# Designing a minibinder against a 7TM-DISM extracellular domain

The target is a 7TM-DISM receptor extracellular domain-containing protein from Campylobacterota, and the sequence used may cover just one domain of it.

Target sequence: MRLLFITFSLCIHLFGYDAFEIKSSLENFNSAPYTFYIQDKNNSLSSEDILTHQDLTQLKRNGQLANMLSPFWSRLEIKNGTDRIRHLILYNILPGTNYIDVYLYKNNTLEKKYLLGDMRKQSSKETLGRYAMFELLLEADAAYTIVSKVENYSIVNLSWILSDSNLFMTEESKKLGTVNNSVSIW

The site combines strand residues, including Gln64, Leu65, Ala66 and Ile155, with loops carrying Lys60 to Asn62, Ile93 to Pro95, Arg130 and Asn152 to Ser154. It offers a mix of positive charge, hydrogen-bonding groups and nonpolar surface.

Starting binder sequence: PPEVSDDEYAELVIEFKDVEAQFRRVAAERAGEPPPPLGGSNMPELSPAELLVRAKKNLARAKEQLARGSDDQSAEVLQFMIDNFEQMIAILEQ

This 94-residue binder faces the site mainly with helices 1 and 3. Each round mutates the current lead, which at first is the starting design, and is compared with it. All structures and effects described here come from computed models of the interface, and none is measured. Mutations always refer to the binder, and target residues are marked as such.

## Asp6Glu + Glu20Lys + Arg24Lys

Predicted binding of the Asp6Glu + Glu20Lys + Arg24Lys variant shows a loss relative to the starting design, which stays the lead. In that design's helix 1, Asp6 forms a salt bridge with target Arg61, Glu20 hydrogen-bonds to target Ser154, and Arg24 lies against target Tyr153. The variant has no reliable placement. Lysine cannot accept a hydrogen bond as Glu20 can, which may contribute.

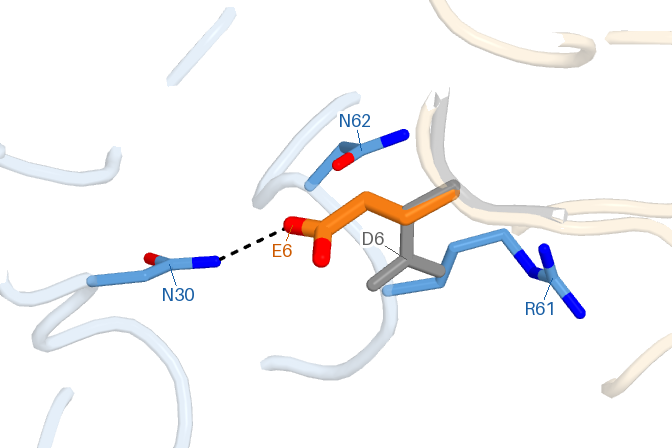
Asp6Glu near target Asn30, Arg61 and Asn62, with the old side chain gray, the new one orange and target residues blue. Here and below, any dashes link polar atoms that lie close in one sampled model; the description keeps to bonds found in a majority of the models.

## Val13Pro + Ile14Ala + Ala55Val + Ser74Asp

When Val13Pro + Ile14Ala + Ala55Val + Ser74Asp is introduced, the complex is predicted to be weaker, and the variant is dropped. In the lead, Val13 rests on target Gln64 and Ile155, Ile14 covers target Pro95, and Ser74 hydrogen-bonds to target Asn62. Ala55 has no lasting contact. The new arrangement is uncertain, but proline could distort helix 1 just where alanine removes nonpolar surface.

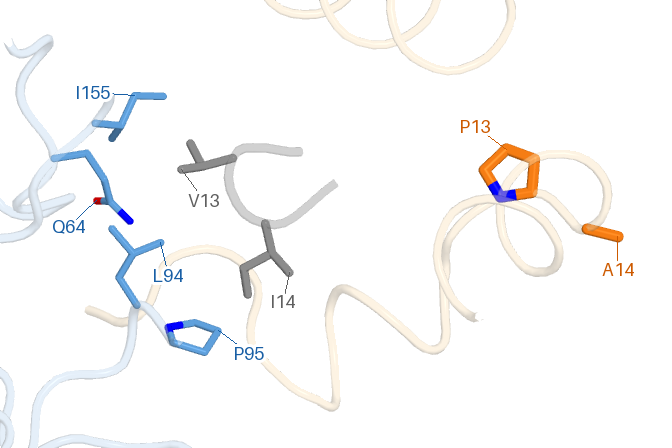
Val13Pro and Ile14Ala overlaid on the earlier pose, with target Gln64, Leu94, Pro95 and Ile155.

## Asp6Asn + Tyr9Phe + Ala10Gln + Phe16Tyr

With Asp6Asn + Tyr9Phe + Ala10Gln + Phe16Tyr, predicted binding improves, and this becomes the current lead. Where Ala10 had no stable partner, Gln10 hydrogen-bonds to target Gln64 and the backbone of target Ile93. Asn6 trades the salt bridge with target Arg61 for a hydrogen bond, while Phe9 and Tyr16 keep their predecessors' packing. Binder Asp72 also gains a salt bridge to target Lys60. Glutamine's reach and its ability to both donate and accept hydrogen bonds are a plausible explanation, though no mutation is tested alone.

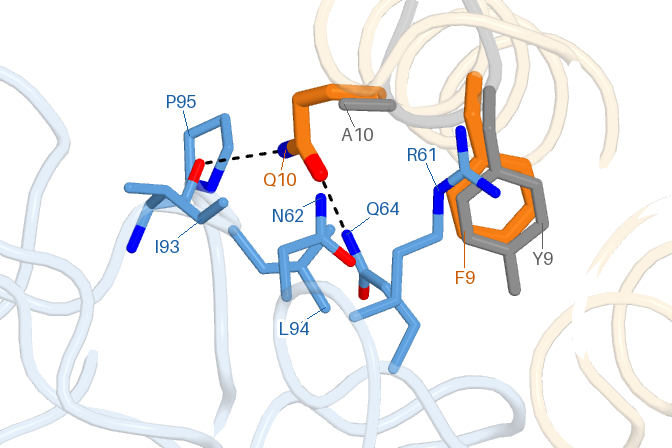
Ala10Gln and Tyr9Phe with target Arg61, Asn62, Gln64 and Ile93 to Pro95.

## Asn6His + Val13Pro + Tyr16Trp + Gly39Ala

For Asn6His + Val13Pro + Tyr16Trp + Gly39Ala, the predicted result is a large loss in binding, so the lead stands. The mutations replace Asn6, which bonds to target Arg61, Val13 and Tyr16, which meet target Ile155, and a loop glycine that grazes target Asp118. No dependable pose emerges. Proline at 13 is again a suspect, and the bulkier tryptophan might add crowding.

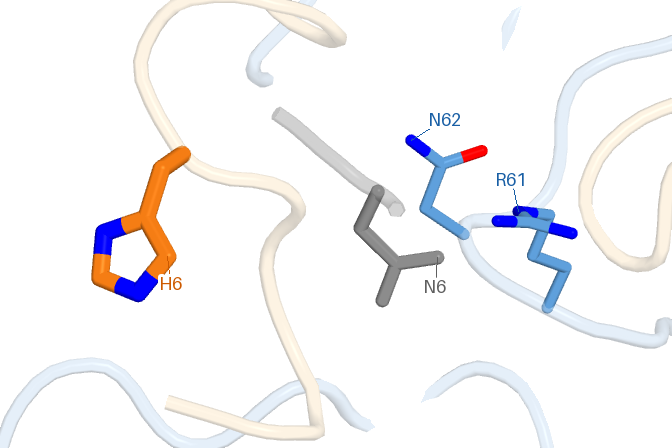
Asn6His overlaid on the earlier pose, with target Arg61 and Asn62.

## Glu15His + Pro37Ala + Phe80Val

Once Glu15His + Pro37Ala + Phe80Val is introduced, the modelled complex is tighter, and all three mutations are carried forward. In helix 3, Val80 keeps the old ring's contacts with target Ala66 and Ser154 but loses target Met68 and Ile155. His15 only brushes target Ser184, and position 37 stays clear of the target. Elsewhere, binder Tyr16 gains a hydrogen bond to target Ser154, and binder Arg54 settles against target Trp186. The smaller residue at 80 may let its neighbors fit better.

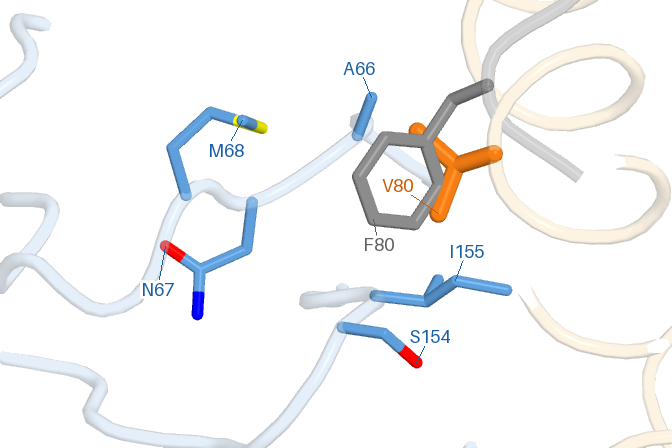
Phe80Val with target Ala66, Asn67, Met68, Ser154 and Ile155.

## Glu20Thr + Arg54Thr

With Glu20Thr + Arg54Thr, predicted binding weakens sharply, and neither mutation is kept. Thr20 loses the glutamate's hydrogen bond to target Ser154. In helix 2, Arg54 had bonded to the backbone of target Ser184 and lain against target Trp186, whereas Thr54 hardly reaches the tryptophan. Threonine seems too short for either job.

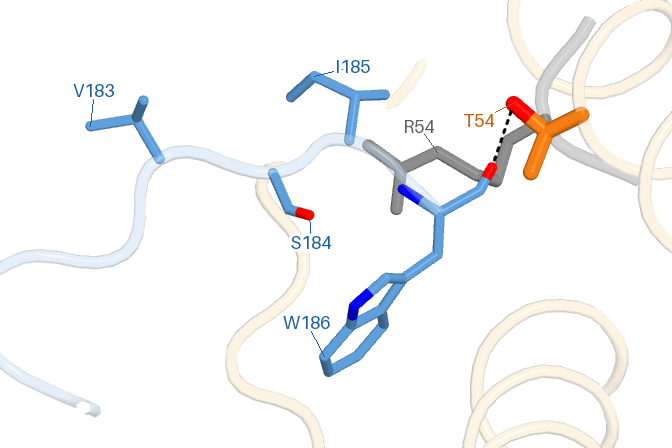
Arg54Thr with target Val183 to Trp186.

## Gln10Met + Tyr16Asp + Gly40Ala + Asn84Gln

The Gln10Met + Tyr16Asp + Gly40Ala + Asn84Gln variant is predicted to bind far less well than the current lead and is discarded. Its position on the target is unresolved. Methionine lacks the amide that Gln10 offers target Gln64, and aspartate lacks the ring that Tyr16 sets against target Ile155. Alanine could also restrict the loop where the Gly40 backbone bonds to target Arg130. Asn84 had only a marginal contact with target Ser154.

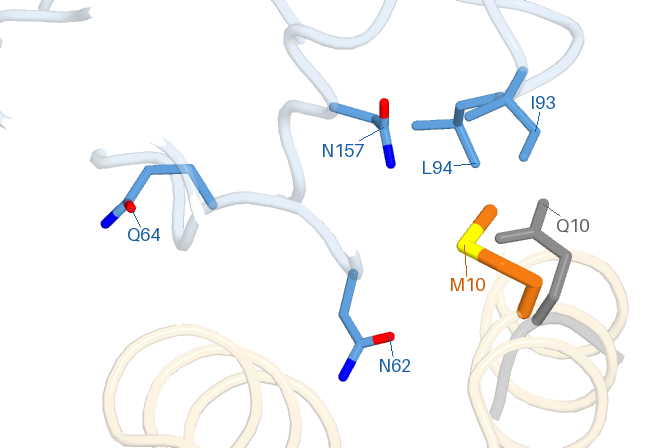
Gln10Met with target Asn62, Gln64, Ile93, Leu94 and Asn157.

## Glu20Leu + Asp72Gln

When Glu20Leu + Asp72Gln is introduced, the predicted complex is much weaker, leaving the lead unchanged. Both mutations remove a carboxylate: Glu20 bonds to target Ser154, and Asp72 pairs with target Lys60. The variant cannot be placed with confidence. Leucine, like lysine and threonine before it, probably cannot reproduce the bond from position 20, and neutral glutamine cannot form a salt bridge.

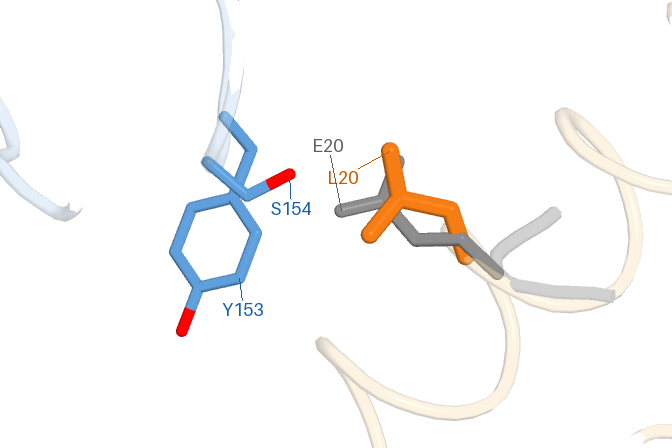
Glu20Leu with target Tyr153 and Ser154.

## Phe9Pro + Ile14Met + Gly40Thr

With Phe9Pro + Ile14Met + Gly40Thr, modelled binding falls steeply, and the variant is set aside. In the lead, Phe9 leans on target Arg61, Ile14 on target Pro95, and the Gly40 backbone bonds to target Arg130. The variant gives no trustworthy pose. A proline in helix 1 or a branched residue in the loop could disturb the backbone, masking any effect of methionine.

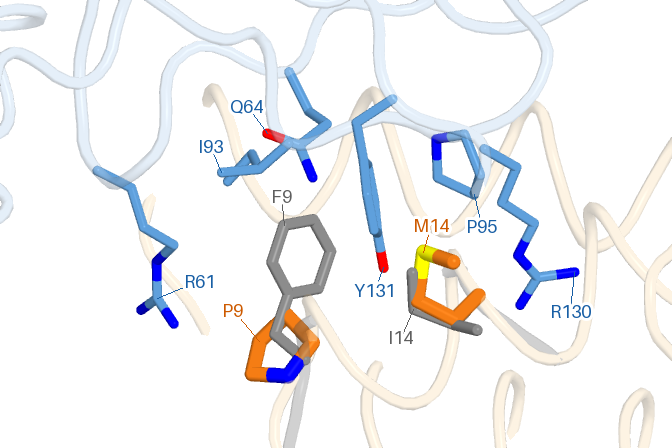
Ile14Met and Phe9Pro overlaid on the earlier pose, with target Arg61, Gln64, Pro95 and Tyr131.

## Asp18Gln + Ala37Asp

For Asp18Gln + Ala37Asp, the prediction is a major loss in binding, and the current lead is retained. Asp18 in helix 1 forms a salt bridge with target Arg130, while Gln18 finds no lasting partner. The bond from binder Gly40 to that arginine also disappears. Position 37 has no stable contact before or after, so the missing charge at 18 is the more direct explanation.

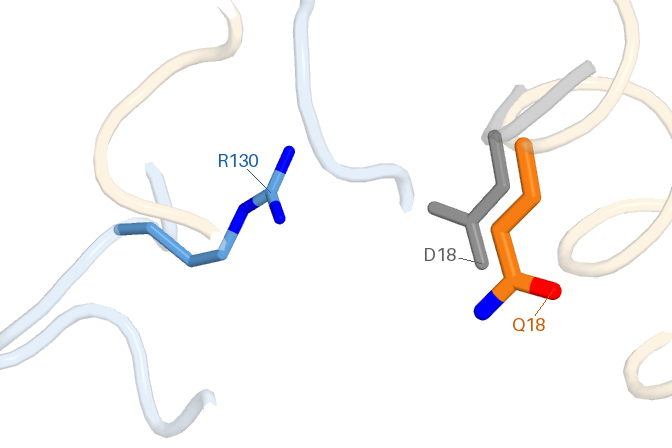
Asp18Gln with target Arg130.

## His15Arg + Arg24Ile + Ser70Glu

After His15Arg + Arg24Ile + Ser70Glu, the complex is expected to be far weaker, so these mutations go no further. In the lead, His15 skims target Ser184, Arg24 lies against target Tyr153, and loop residue Ser70 hydrogen-bonds to target Arg61. The variant's placement is uncertain, and the old contacts do not reveal which mutation is responsible.

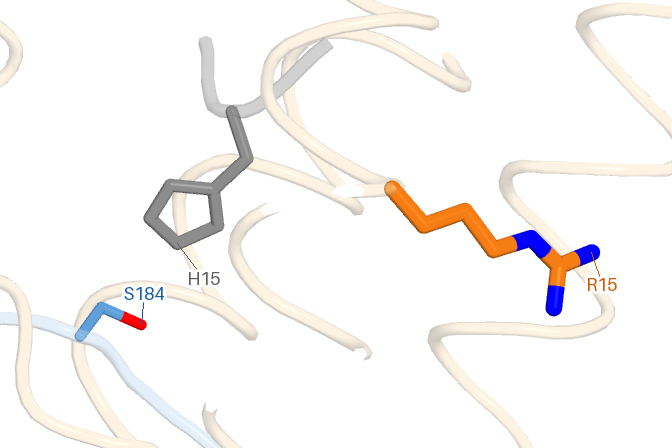
His15Arg overlaid on the earlier pose, with target Ser184.

## Gln10Ser + Gln73His + Glu76Ser

With Gln10Ser + Gln73His + Glu76Ser, predicted binding weakens greatly, and the lead holds. Gln73 in helix 3 hydrogen-bonds to the backbone of target Gln58 and Lys60 and nestles against target Leu59 and Leu65, while Glu76 scarcely meets target Ala66. No reliable pose results. A rigid histidine may not match the geometry of Gln73, and serine is probably too short to replace Gln10 at target Gln64.

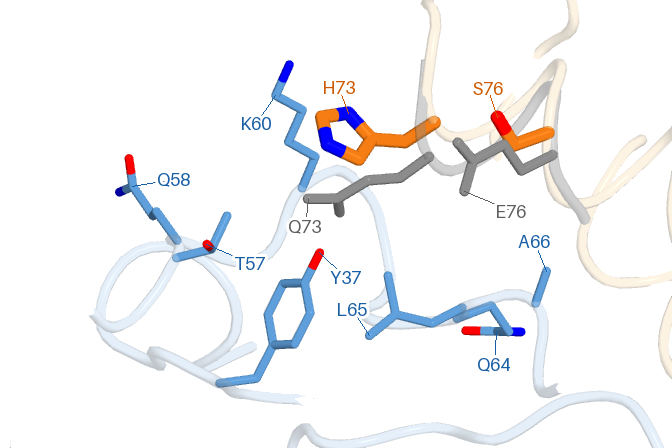
Gln73His and Glu76Ser overlaid on the earlier pose, with target Gln58, Lys60, Leu65 and Ala66.

## Ile14Met + Ser70Ala

Predicted binding of Ile14Met + Ser70Ala shows a gain, making this the current lead. Met14 keeps the contact with target Pro95 and extends to target Tyr131. Ala70 gives up the serine's hydrogen bond to target Arg61, and binder Gln10 swaps its bond to the target Ile93 backbone for one to target Asn62. The longer, flexible methionine may fit this nonpolar patch better, which would point to the accompanying mutations as the cause of the earlier loss with Met14.

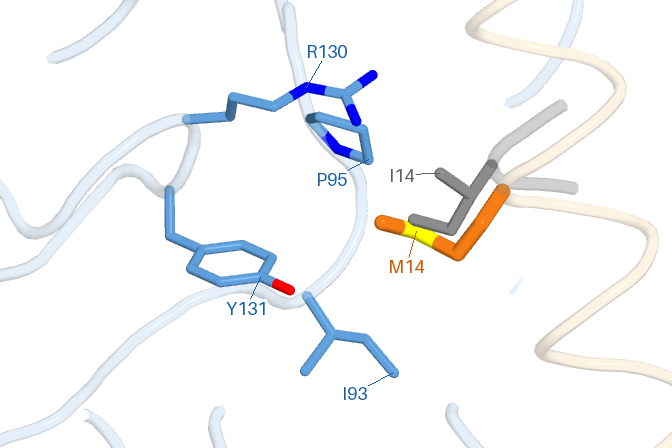
Ile14Met with target Ile93, Pro95, Arg130 and Tyr131.

## Glu3Asp + Asp18Ser + Arg54Ala

When Glu3Asp + Asp18Ser + Arg54Ala is introduced, the computed complex is much weaker, and the variant is not kept. The shorter Asp3 loses the salt bridge to target Arg61, and Ser18 loses the one to target Arg130. Ser18 and Ala54 both touch target Trp186, but this apparently cannot make up for the lost charge pairing.

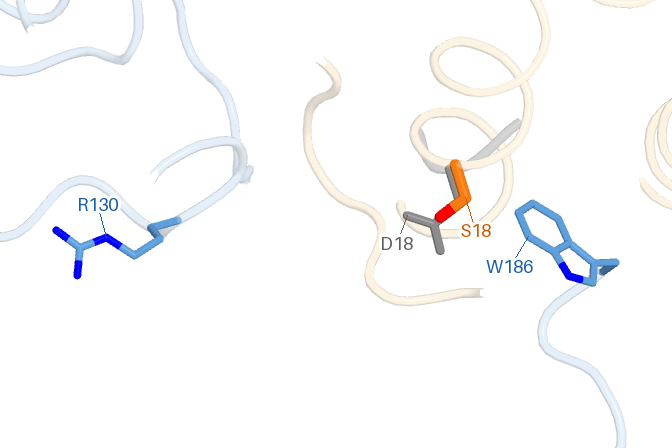
Asp18Ser with target Arg130 and Trp186.

## Phe9Leu + Ala21Pro + Leu38Ala

With Phe9Leu + Ala21Pro + Leu38Ala, predicted binding strengthens, and the variant takes over as the current lead. Leu9 touches target Arg61 more lightly than Phe9 did, and Pro21, like the alanine before it, stays off the target. Ala38 now grazes target Met119, and binder Ala37 packs against it. Binder Val80 shifts from target Ser154 to Ile155. Trimming Leu38 may let the loop approach more closely, though the contacts explain the gain only in part.

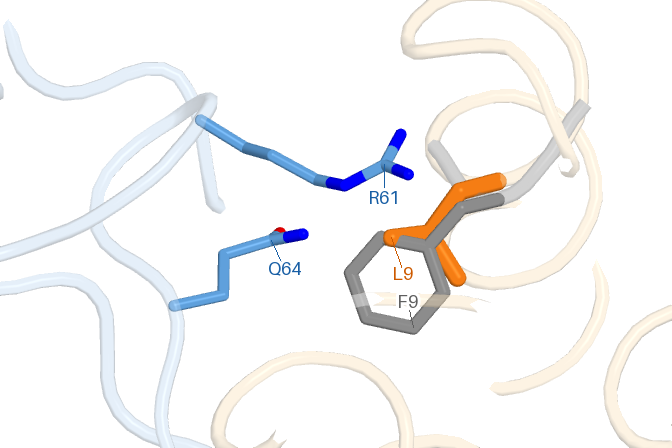
Phe9Leu with target Arg61 and Gln64.

## Glu3Leu + Met14Gln

The Glu3Leu + Met14Gln variant shows a large predicted loss in binding and is dropped. In this lead, Glu3 only brushes target Arg61, while Met14 covers target Pro95. The new pose is undetermined. Glutamine is about as long as methionine, but its polar tip probably suits the proline ring poorly.

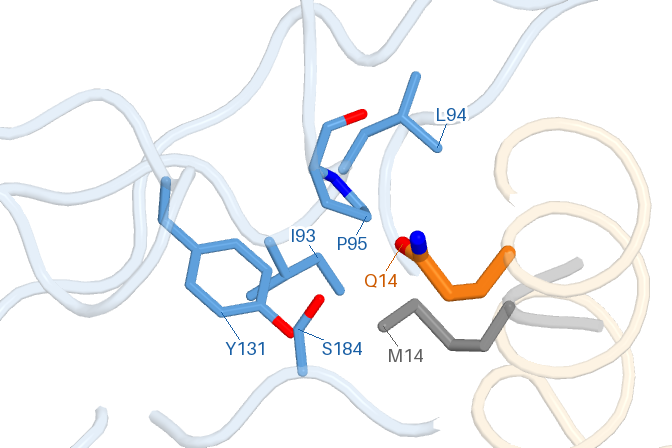
Met14Gln overlaid on the earlier pose, with target Ile93 to Pro95, Tyr131 and Ser184.

## Asn6Asp + Met14Ala + Lys17Glu

On introducing Asn6Asp + Met14Ala + Lys17Glu, the complex is predicted to be far weaker, so the lead stays. The binder shifts, and position 6 moves from target Arg61 to Asn62. Ala14 still touches target Pro95, and Glu17 keeps the contact with target Leu94 while adding a hydrogen bond to target Asn152. However, binder Val4, Gln10 and Glu20 lose their bonds to target Arg61, Gln64 and Ser154, respectively. The new contacts seem not to compensate.

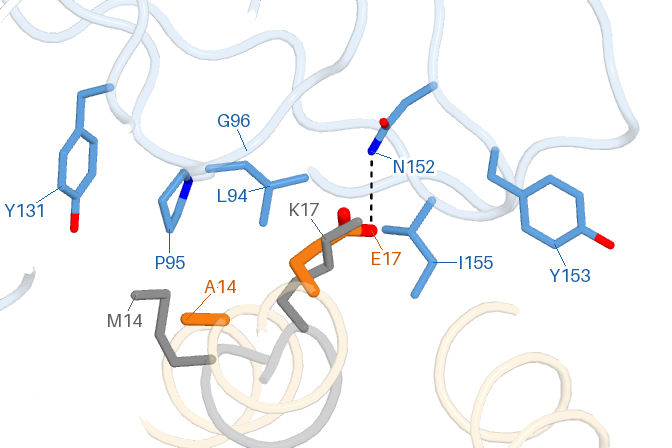
Lys17Glu and Met14Ala with target Leu94, Pro95, Tyr131 and Asn152.

## Asn6Asp + Gln10Asn + Val13Thr + Arg24Leu

With Asn6Asp + Gln10Asn + Val13Thr + Arg24Leu, predicted binding drops sharply, and the lead is unchanged. The pose shifts here too, with Asp6 against target Asn62. Asn10 and Thr13 both hydrogen-bond to target Gln64, and Leu24 keeps the contact with target Tyr153. Yet target Arg61 loses its bonds to binder Val4 and Asp71. Asp6 did pair with that arginine in the starting design, so its effect probably depends on its surroundings.

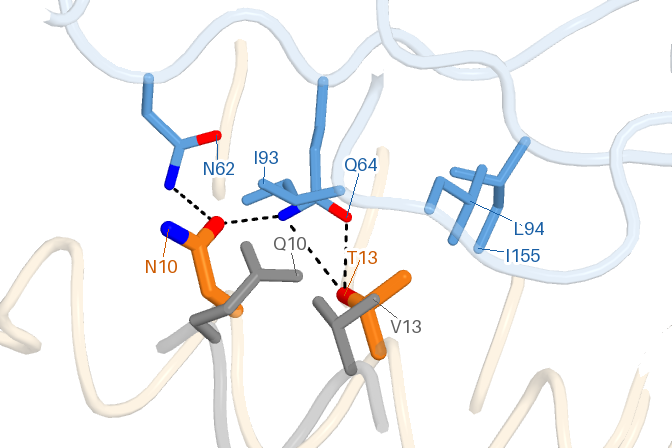
Val13Thr and Gln10Asn with target Asn62, Gln64, Ile93, Leu94 and Ile155.

## The final design

The best design overall comes from the Phe9Leu + Ala21Pro + Leu38Ala round. It is predicted to bind far better than the starting design, and its interface is modelled with confidence. Relative to the start, it carries Asp6Asn + Tyr9Leu + Ala10Gln + Ile14Met + Glu15His + Phe16Tyr + Ala21Pro + Pro37Ala + Leu38Ala + Ser70Ala + Phe80Val.

Final binder sequence: PPEVSNDELQELVMHYKDVEPQFRRVAAERAGEPPPAAGGSNMPELSPAELLVRAKKNLARAKEQLARGADDQSAEVLQVMIDNFEQMIAILEQ

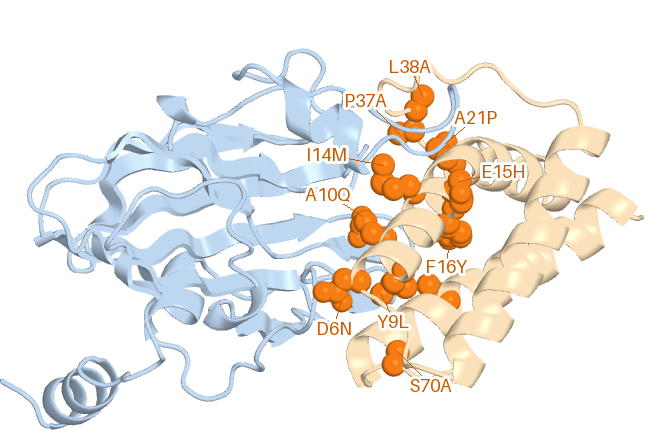
The final complex, with the target pale blue, the binder pale orange and side chains that differ from the start as orange spheres.

## What this target wants from a binder

Because mutations always come in groups, individual preferences are inferences. The predictions favor polar partners around the target's basic loop: binder Asn6, Asp71 and Ser74 for Arg61, Asp72 for Lys60, and Gln73 for the loop's backbone. Along helix 1, they favor Gln10 reaching target Gln64, and Tyr16 and Glu20 bonding to target Ser154. An acid at binder position 18 also looks worth keeping, although its salt bridge to target Arg130 is not a steady feature of the final model.

For packing, the predictions favor a long nonpolar residue at binder position 14 over target Pro95, and binder Val13 against target Gln64. Modest hydrophobic residues at binder positions 77, 80 and 81 surround target Ile155, with help from the Tyr16 ring. Small residues at binder positions 37 and 38 suit the approach to target Met119, with glycine retained at 40.

The predictions argue against proline at binder positions 9 and 13, although it is tolerated at 21. They also disfavor variants that replace Gln10, Glu20 or Gln73, put a small or polar residue at 14, or gain new contacts while pulling away from target Arg61.